The target is a cytoplasmic protein from Enterobacterales, or possibly one domain of it. Its site lies mainly on β-strands that expose a mixture of aliphatic, aromatic and charged side chains, and the binder is a nanobody (VHH).

Target sequence: MLAEIIKRCLNNDAGCKSIYHSEKIDTQAEVSIVVNLWEINGEITLLLTREDDLIPASDSVCPECWIKWEVLNAEDVGITPRYASFTSECQQNYWLKRHLPLS

Starting nanobody: QVQLVETGGGLVQPGGSLRLSCTASGFTVGDYFMNWVRQAPGKGLEWLSGIAEGDGSTYYVDSVKGRFTISRDNAKNTLYLQMNSLQPDDTAVYFCARIDNGPGAPRGNPIYWGQGTQVTVSS

Predicted starting complex, target first:
Amino acid sequence: MLAEIIKRCLNNDAGCKSIYHSEKIDTQAEVSIVVNLWEINGEITLLLTREDDLIPASDSVCPECWIKWEVLNAEDVGITPRYASFTSECQQNYWLKRHLPLS
Amino acid sequence: QVQLVETGGGLVQPGGSLRLSCTASGFTVGDYFMNWVRQAPGKGLEWLSGIAEGDGSTYYVDSVKGRFTISRDNAKNTLYLQMNSLQPDDTAVYFCARIDNGPGAPRGNPIYWGQGTQVTVSS
């Protein structure tokens, strides 16, 4: 389940090895950009690309951001879906809650 | 237009070496996270190595550490993969890839791929 490996990477759980991390602040575009690449249990390579506004437009509880998760390795390791996209952390958290079997 | 062209593949005996090249156009290789990925027959893509924008920090999957070396030449706008101690299970199509880390990346297509070059390790 893609949701399980996303949750493990977000928690830095055992077996999740960070291969690459970049965090950039673009003051001209007024955004921060994060790229993370993980290897999970030596089998799964997972890419995160995330963009946040440096100054949110309002006092929103869940300001808009852009989040994309992609499974890069194509071996059949039973990971479905192979990508997920979100436009807020609230949307991501709701999706994870729905797709995680039990916590 | 963003374009990536791999060359340098071929047939090599076990224990042999090859150097792959990836020539880029439409962007400067030193400005992006550049990567090598391979696809073995009947299998999916496997990430192998990357080189960071700017400082050029290098990253490798454990199975190729010590055998493969990623590098770039900004003057030639070219990414390289030096592959040593090749074995039959290294047989694959090898692709270079650009991963975007700038504004708009997650809203578009953050990964650009080359067409690939075949590497065959056989006696």

All structures here are predictions, and effects on binding are inferred from their computed interface scores rather than measured. Numbering is sequential along each chain and follows no antibody scheme. Every substitution is in the nanobody, and each mutant is built on and compared with the running best, initially the starting design.

## Mutant 1: positions 103 and 106

Pro103→Tyr and Pro106→Ala, both in CDR3, are together expected to enhance affinity and are carried forward. Tyr103 keeps the proline's contacts with target Ala29 and Val31, exchanging Asp26 and Ile33 for Glu51. Ala106 still lies against target Thr49, Arg50 and Trp66, though not Glu51, and binder Asn101 gains a hydrogen bond to target Tyr20. Removing two rigid prolines may let the loop settle better, but their effects cannot be separated.

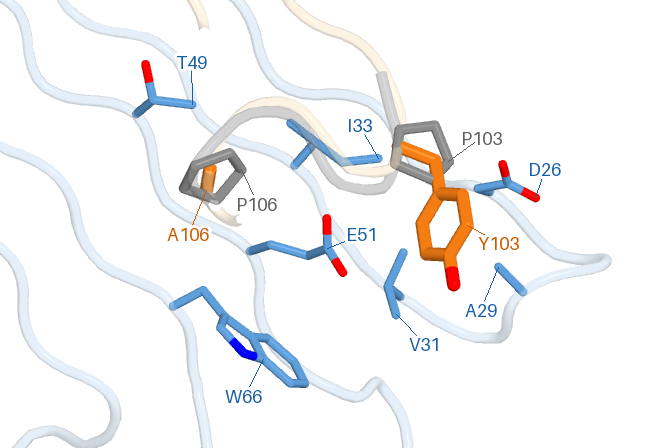
Pro103→Tyr and Pro106→Ala, with old side chains in gray, new ones in orange and target residues, including Val31, Glu51 and Trp66, in blue. Dashes in these pictures mark polar contacts in a single prediction; the text follows the consensus of the predictions, so the two can differ.

## Mutant 2: positions 104 and 109

The CDR3 pair Gly104→Glu and Asn109→Ser underperforms in silico and is dropped. Position 104 retains its backbone hydrogen bond to target Glu51, and 109 still only grazes target Lys68, so the contacts do not explain the result. Placing a carboxylate near Glu51, or losing glycine's flexibility, may be unfavorable.

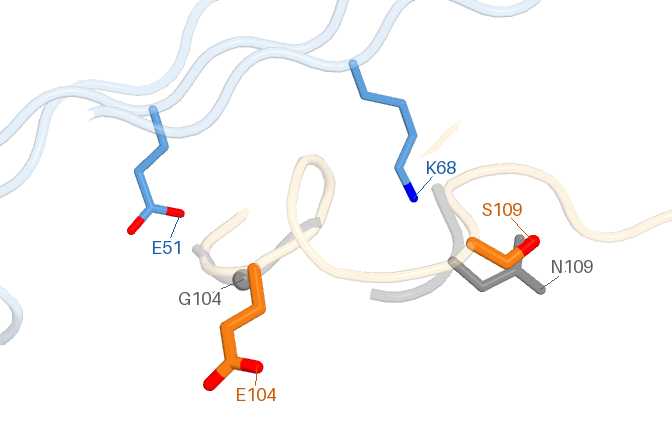
Gly104→Glu and Asn109→Ser beside target Glu51 and Lys68.

## Mutant 3: position 101

Asn101→Tyr in CDR3 is expected to reduce affinity sharply and is not kept. The asparagine hydrogen-bonds to target Tyr20 and Lys24 and rests against Val35, whereas the mutant cannot be placed reliably on the target. A bulky ring probably does not fit where the compact amide does.

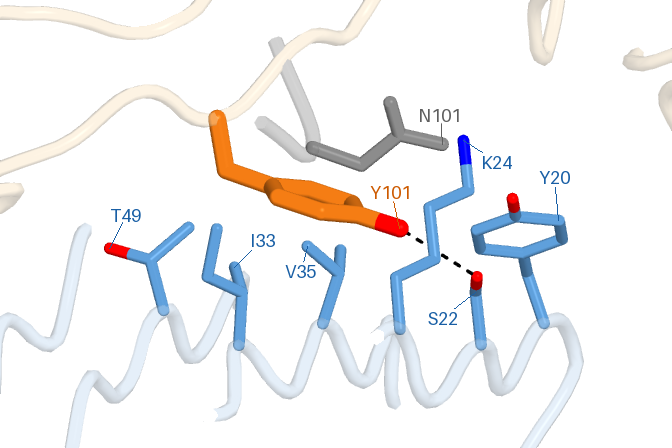
Asn101→Tyr among target Tyr20, Ser22, Lys24 and Val35.

## Mutant 4: position 53

Glu53→Thr in CDR2 is inferior by the score, so glutamate stays. Glu53 hydrogen-bonds to target Tyr20 and Ser22 and contacts Lys24, while threonine only brushes Tyr20. The shorter side chain apparently lacks the reach, and a new hydrogen bond from binder Asn101 to target Ser22 does not compensate.

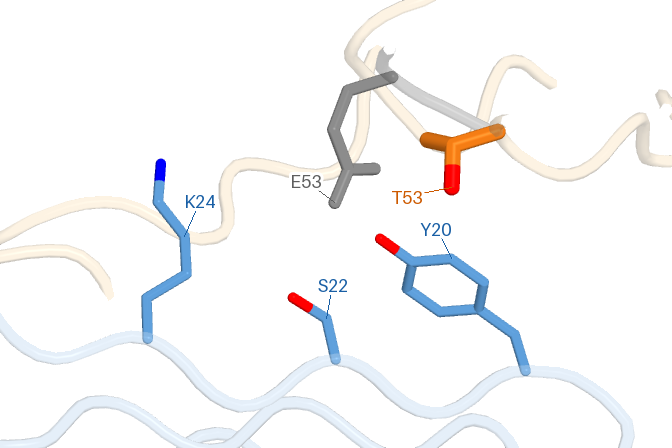
Glu53→Thr facing target Tyr20, Ser22 and Lys24.

## Mutant 5: positions 107 and 110

With Arg107→Leu and Pro110→His in CDR3, the nanobody underperforms severely in silico, and the running best stands. No reliable complex is predicted. Arg107 forms a salt bridge with target Glu51 and lies against Trp66, whereas Pro110 only skims the surface. Losing the charge pair is a plausible cause, although the proline may also shape the loop.

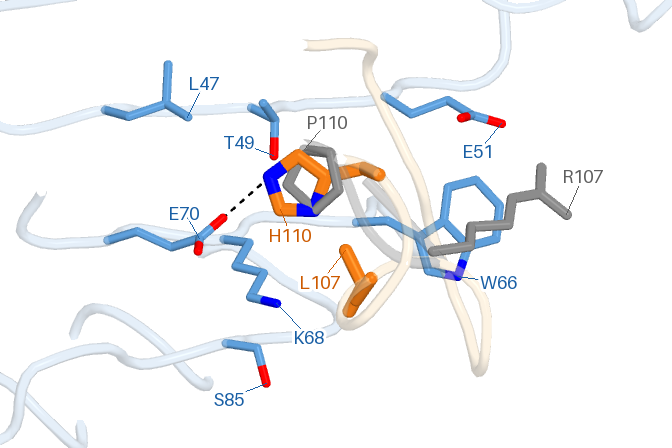
Arg107→Leu and Pro110→His near target Thr49, Glu51, Trp66 and Lys68.

## Mutant 6: position 105

Ala105→Val in CDR3 outperforms the running best in silico and replaces it. Alanine scarcely reaches target Thr49 and Glu51; valine packs against Thr49 and makes backbone hydrogen bonds to Glu51 and Lys68. Its branched side chain may fill space and steady the backbone. Elsewhere, binder Ala52 and Glu53 replace Tyr59 in packing against target Tyr20, binder Asn101 gains a hydrogen bond to target Ser22, and binder Tyr103 loses its packing with target Glu51.

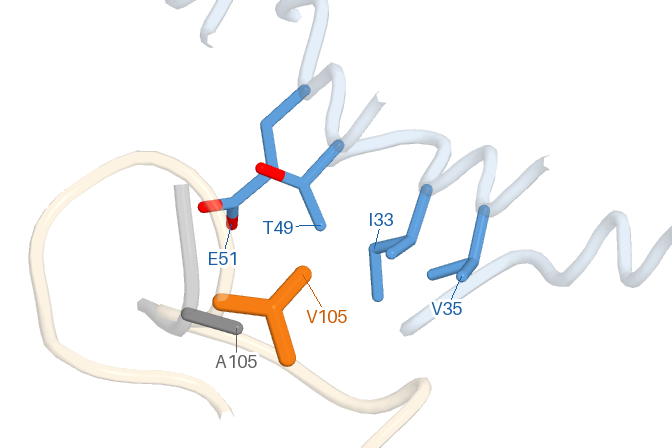
Ala105→Val with target Ile33, Val35, Thr49 and Glu51.

## Mutant 7: positions 33 and 52

Combining Phe33→Tyr in CDR1 with Ala52→Val in CDR2 is superior by the score, giving a new running best. Both positions still contact target Tyr20, although 33 loses target Leu37. In the framework, Trp47 shifts from target Ile19 and Leu37 to Leu72, and binder Tyr59 gains a hydrogen bond to target Glu39. Binder Ile99 loses target Leu47. These scattered changes suggest a modest reseating that neither substitution alone can be credited with.

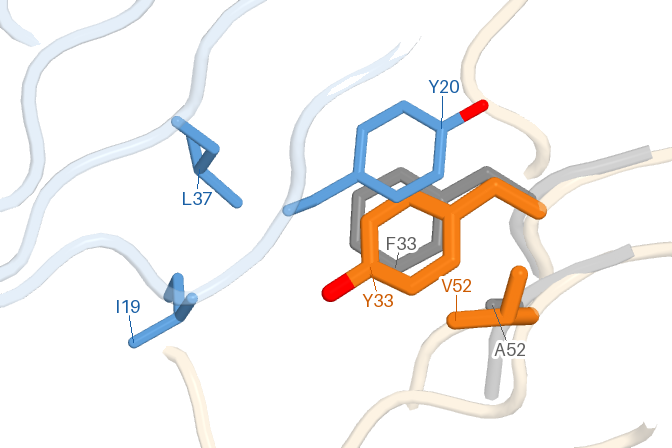
Phe33→Tyr and Ala52→Val beside target Ile19, Tyr20 and Leu37.

## Mutant 8: positions 103 and 105

Tyr103→Arg with Val105→Ile, both in CDR3, is expected to reduce affinity and is set aside. Arginine keeps target Ala29 but loses Val31, a nonpolar neighbor that may prefer a ring. Isoleucine adds packing with target Ile33, and its backbone hydrogen bond goes to Lys68 instead of Glu51. Binder Pro110 gains target Leu47 while Asn101 loses target Val35, so the new packing comes with losses nearby.

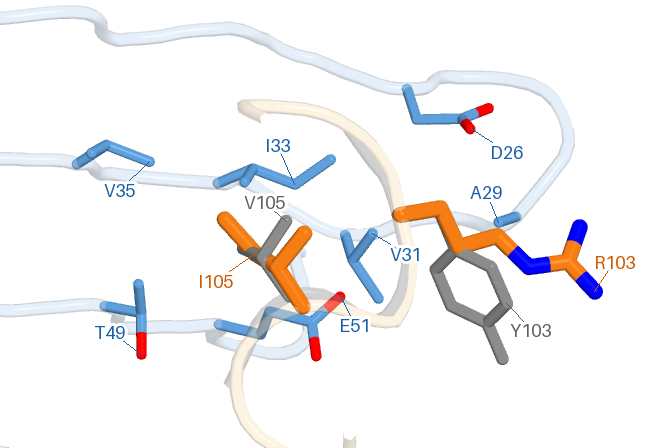
Tyr103→Arg and Val105→Ile with target Ala29, Val31, Ile33 and Thr49.

## Mutant 9: positions 33 and 101

The mutant carrying Tyr33→Phe in CDR1 and Asn101→Thr in CDR3 underperforms in silico and is discarded. Phe33 regains target Leu37, while binder Ile111 loses target Leu47. Threonine stays well packed but, of asparagine's hydrogen bonds to target Tyr20, Ser22 and Lys24, preserves only the last. The thinner polar network may matter, as may the missing hydroxyl at 33.

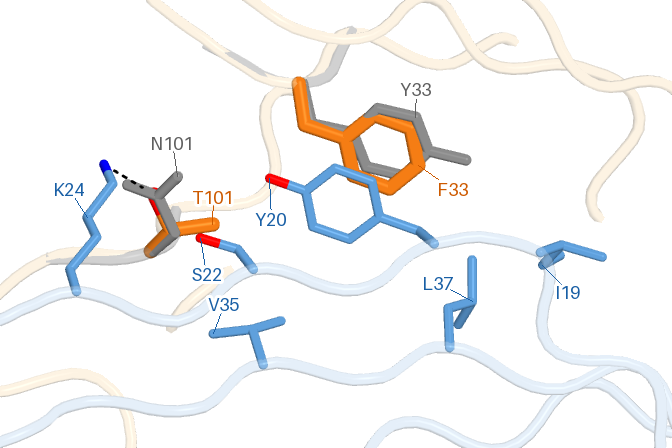
Tyr33→Phe and Asn101→Thr near target Tyr20, Ser22, Lys24 and Leu37.

## Mutant 10: position 33

Tyr33→Val in CDR1 is far inferior by the score, and tyrosine is retained. Tyr33 lies against target Tyr20, but with valine no dependable binding mode emerges. Since phenylalanine also makes this contact, the position appears to need an aromatic ring's reach and flat surface.

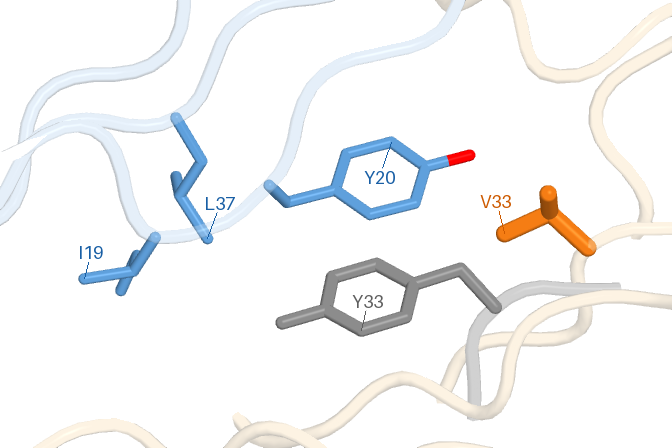
Tyr33→Val beside target Ile19, Tyr20 and Leu37.

## Mutant 11: positions 107 and 111

Together, Arg107→Val and Ile111→Phe in CDR3 are expected to reduce affinity greatly, and neither is kept. The mutant's placement is uncertain. Valine cannot reproduce arginine's salt bridge to target Glu51, and phenylalanine may crowd target Leu47 and Leu72, against which isoleucine fits. Either could be responsible.

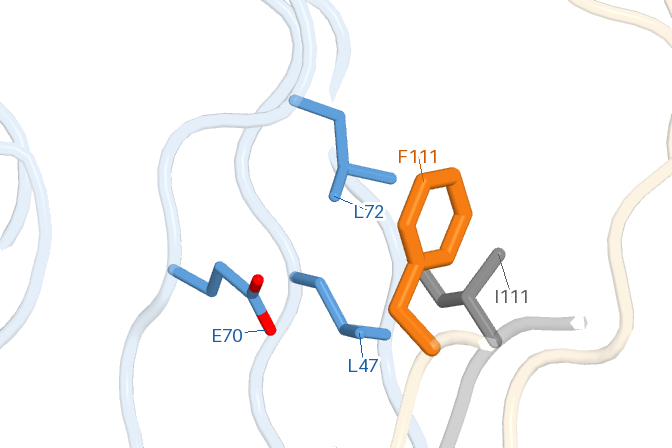
Ile111→Phe with target Leu47, Glu70 and Leu72.

## Mutant 12: positions 101 and 107

Pairing Asn101→Tyr with Arg107→Val in CDR3 gives a mutant that underperforms by a wide margin in silico, leaving the running best unchanged. No credible complex emerges. The pair removes both the amide bonded to target Tyr20, Ser22 and Lys24 and the charge paired with target Glu51. Asn101→Tyr is already damaging alone in mutant 3, so little can be learned here about valine.

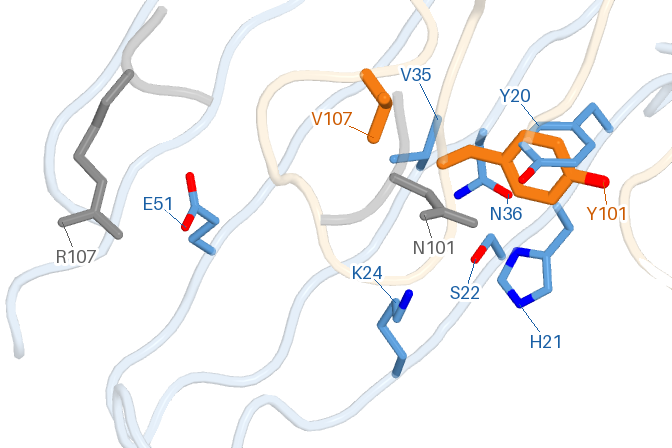
Asn101→Tyr and Arg107→Val, overlaid on the earlier design's pose, with target Tyr20, Ser22, Lys24 and Glu51.

## Mutant 13: positions 102 and 103

The neighboring CDR3 substitutions Gly102→Met and Tyr103→Phe are jointly inferior by the score and are not adopted. Methionine makes only glancing contact with target Ile33 and Glu51, and phenylalanine preserves the packing with Ala29 and Val31. Binder Tyr33 gains a hydrogen bond to the target Ile19 backbone and Pro110 reaches target Leu47, but binder Asn101 loses packing with target Ser22 and Val35. Added bulk at 102 may disturb its neighbor.

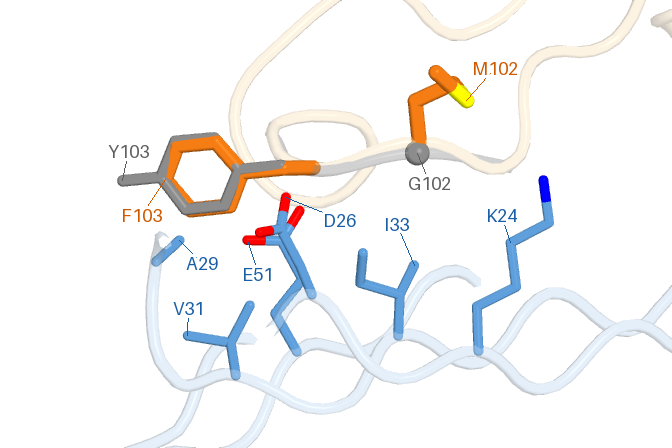
Gly102→Met and Tyr103→Phe near target Ala29, Val31, Ile33 and Glu51.

## Mutant 14: positions 33 and 106

Tyr33→Phe in CDR1 and Ala106→Pro in CDR3, both reversions to the starting sequence, are together expected to reduce affinity and are dropped. Phe33 recovers target Leu37, and Tyr103 recovers target Glu51. Proline packs as alanine does, but binder positions 105 and 106 both lose their backbone hydrogen bonds to Glu51, and Pro110 loses target Thr49. Proline has no backbone NH to donate, which offers a likely, though not isolated, cause.

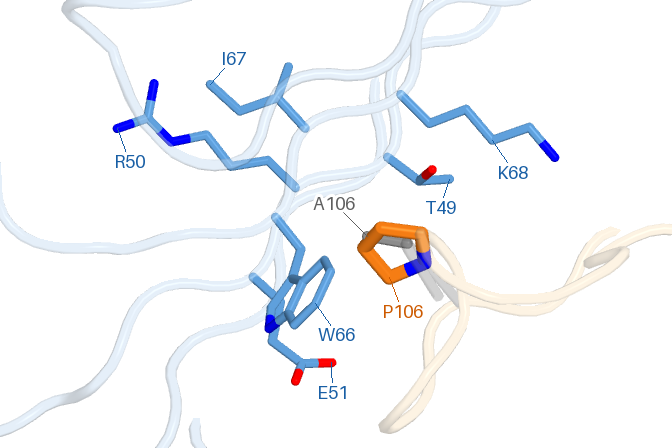
Ala106→Pro against target Thr49, Arg50, Glu51 and Trp66.

## Mutant 15: positions 106 and 107

Ala106→Pro with Arg107→His in CDR3 is far inferior by the score and is rejected. The prediction yields no trustworthy arrangement. Both original residues engage target Glu51 and Trp66. Proline cannot donate a backbone hydrogen bond, and histidine is shorter than arginine and mostly neutral, so the hold on Glu51 is probably undermined at both positions.

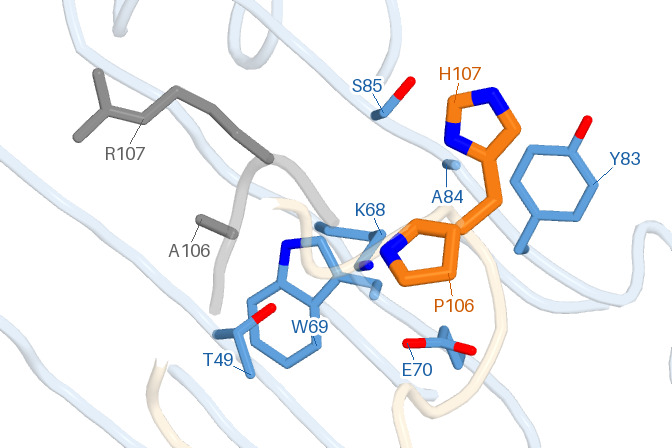
Ala106→Pro and Arg107→His, overlaid on the earlier design's pose, with target Thr49, Lys68, Trp69 and Glu70.

## Mutant 16: positions 53 and 101

With Glu53→Trp in CDR2 and Asn101→Gln in CDR3, the design underperforms heavily in silico and is not carried forward. It cannot be positioned with confidence. Both original residues hydrogen-bond to target Tyr20, and Asn101 also bonds to Ser22 and Lys24. A large indole and a longer amide may overfill this polar patch.

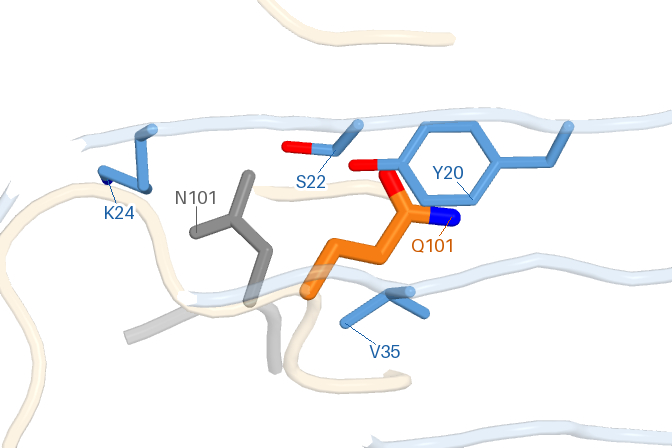
Asn101→Gln, overlaid on the earlier design's pose, with target Tyr20, Ser22, Lys24 and Val35.

## Mutant 17: positions 103 and 106

Tyr103→Met and Ala106→Lys in CDR3 are together expected to reduce affinity steeply, so the running best remains. The binding mode is unresolved. Methionine replaces the ring on target Ala29 and Val31, while lysine puts a long cation where alanine nestles against target Thr49, Arg50, Glu51 and Trp66. Crowding at 106 is plausible but unproven.

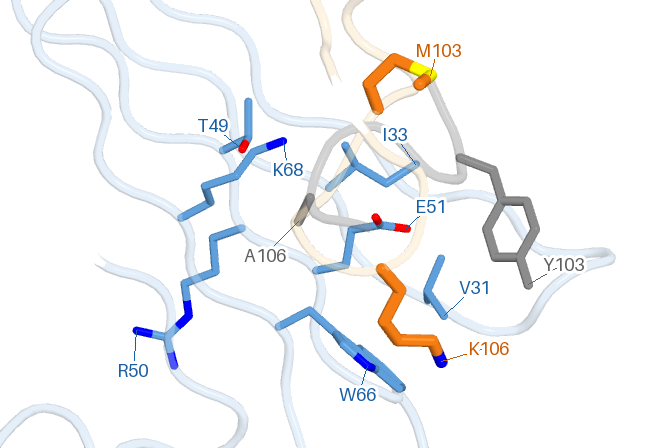
Tyr103→Met and Ala106→Lys, overlaid on the earlier design's pose, with target Val31, Arg50, Glu51 and Trp66.

## Final design and target preferences

The overall best is mutant 7, which carries Phe33→Tyr, Ala52→Val, Pro103→Tyr, Ala105→Val and Pro106→Ala. It far outperforms the starting nanobody in silico, and its interface is predicted with confidence.

Final nanobody: QVQLVETGGGLVQPGGSLRLSCTASGFTVGDYYMNWVRQAPGKGLEWLSGIVEGDGSTYYVDSVKGRFTISRDNAKNTLYLQMNSLQPDDTAVYFCARIDNGYGVARGNPIYWGQGTQVTVSS

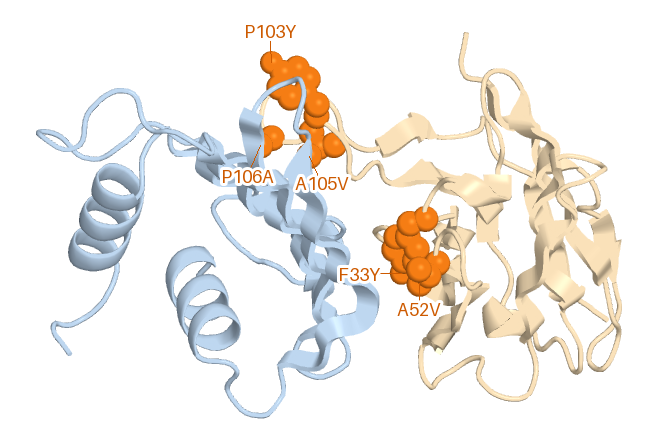
The final complex, with the target in pale blue, the binder in pale orange and side chains that differ from the start as orange spheres.

The predictions favor a binder that holds two patches. Around target Tyr20, Ser22 and Lys24, they favor a compact amide at binder position 101, a long hydrogen-bond acceptor such as glutamate at 53 and an aromatic ring at 33, each supported by a single substitution. Tyr33 with Val52 is the best pairing tried.

Around target Thr49, Glu51 and Trp66, they favor a CDR3 whose backbone can hydrogen-bond to Glu51, with glycine at 104, branched valine at 105 and small alanine at 106, followed by Arg107 for the salt bridge. On the flanks, aromatic Tyr103 covers target Ala29 and Val31, and aliphatic Ile111 meets target Leu47 and Leu72. Of these preferences, only Val105 is tested alone. Framework Trp47 and Tyr59 add contacts but are never varied.

The predictions argue against a bulky ring at 101 and short side chains at 33 or 53. On the weaker evidence of paired substitutions, they also disfavor replacing the glycines at 102 and 104, placing proline or lysine at 106, and removing the ring at 103 or the arginine at 107.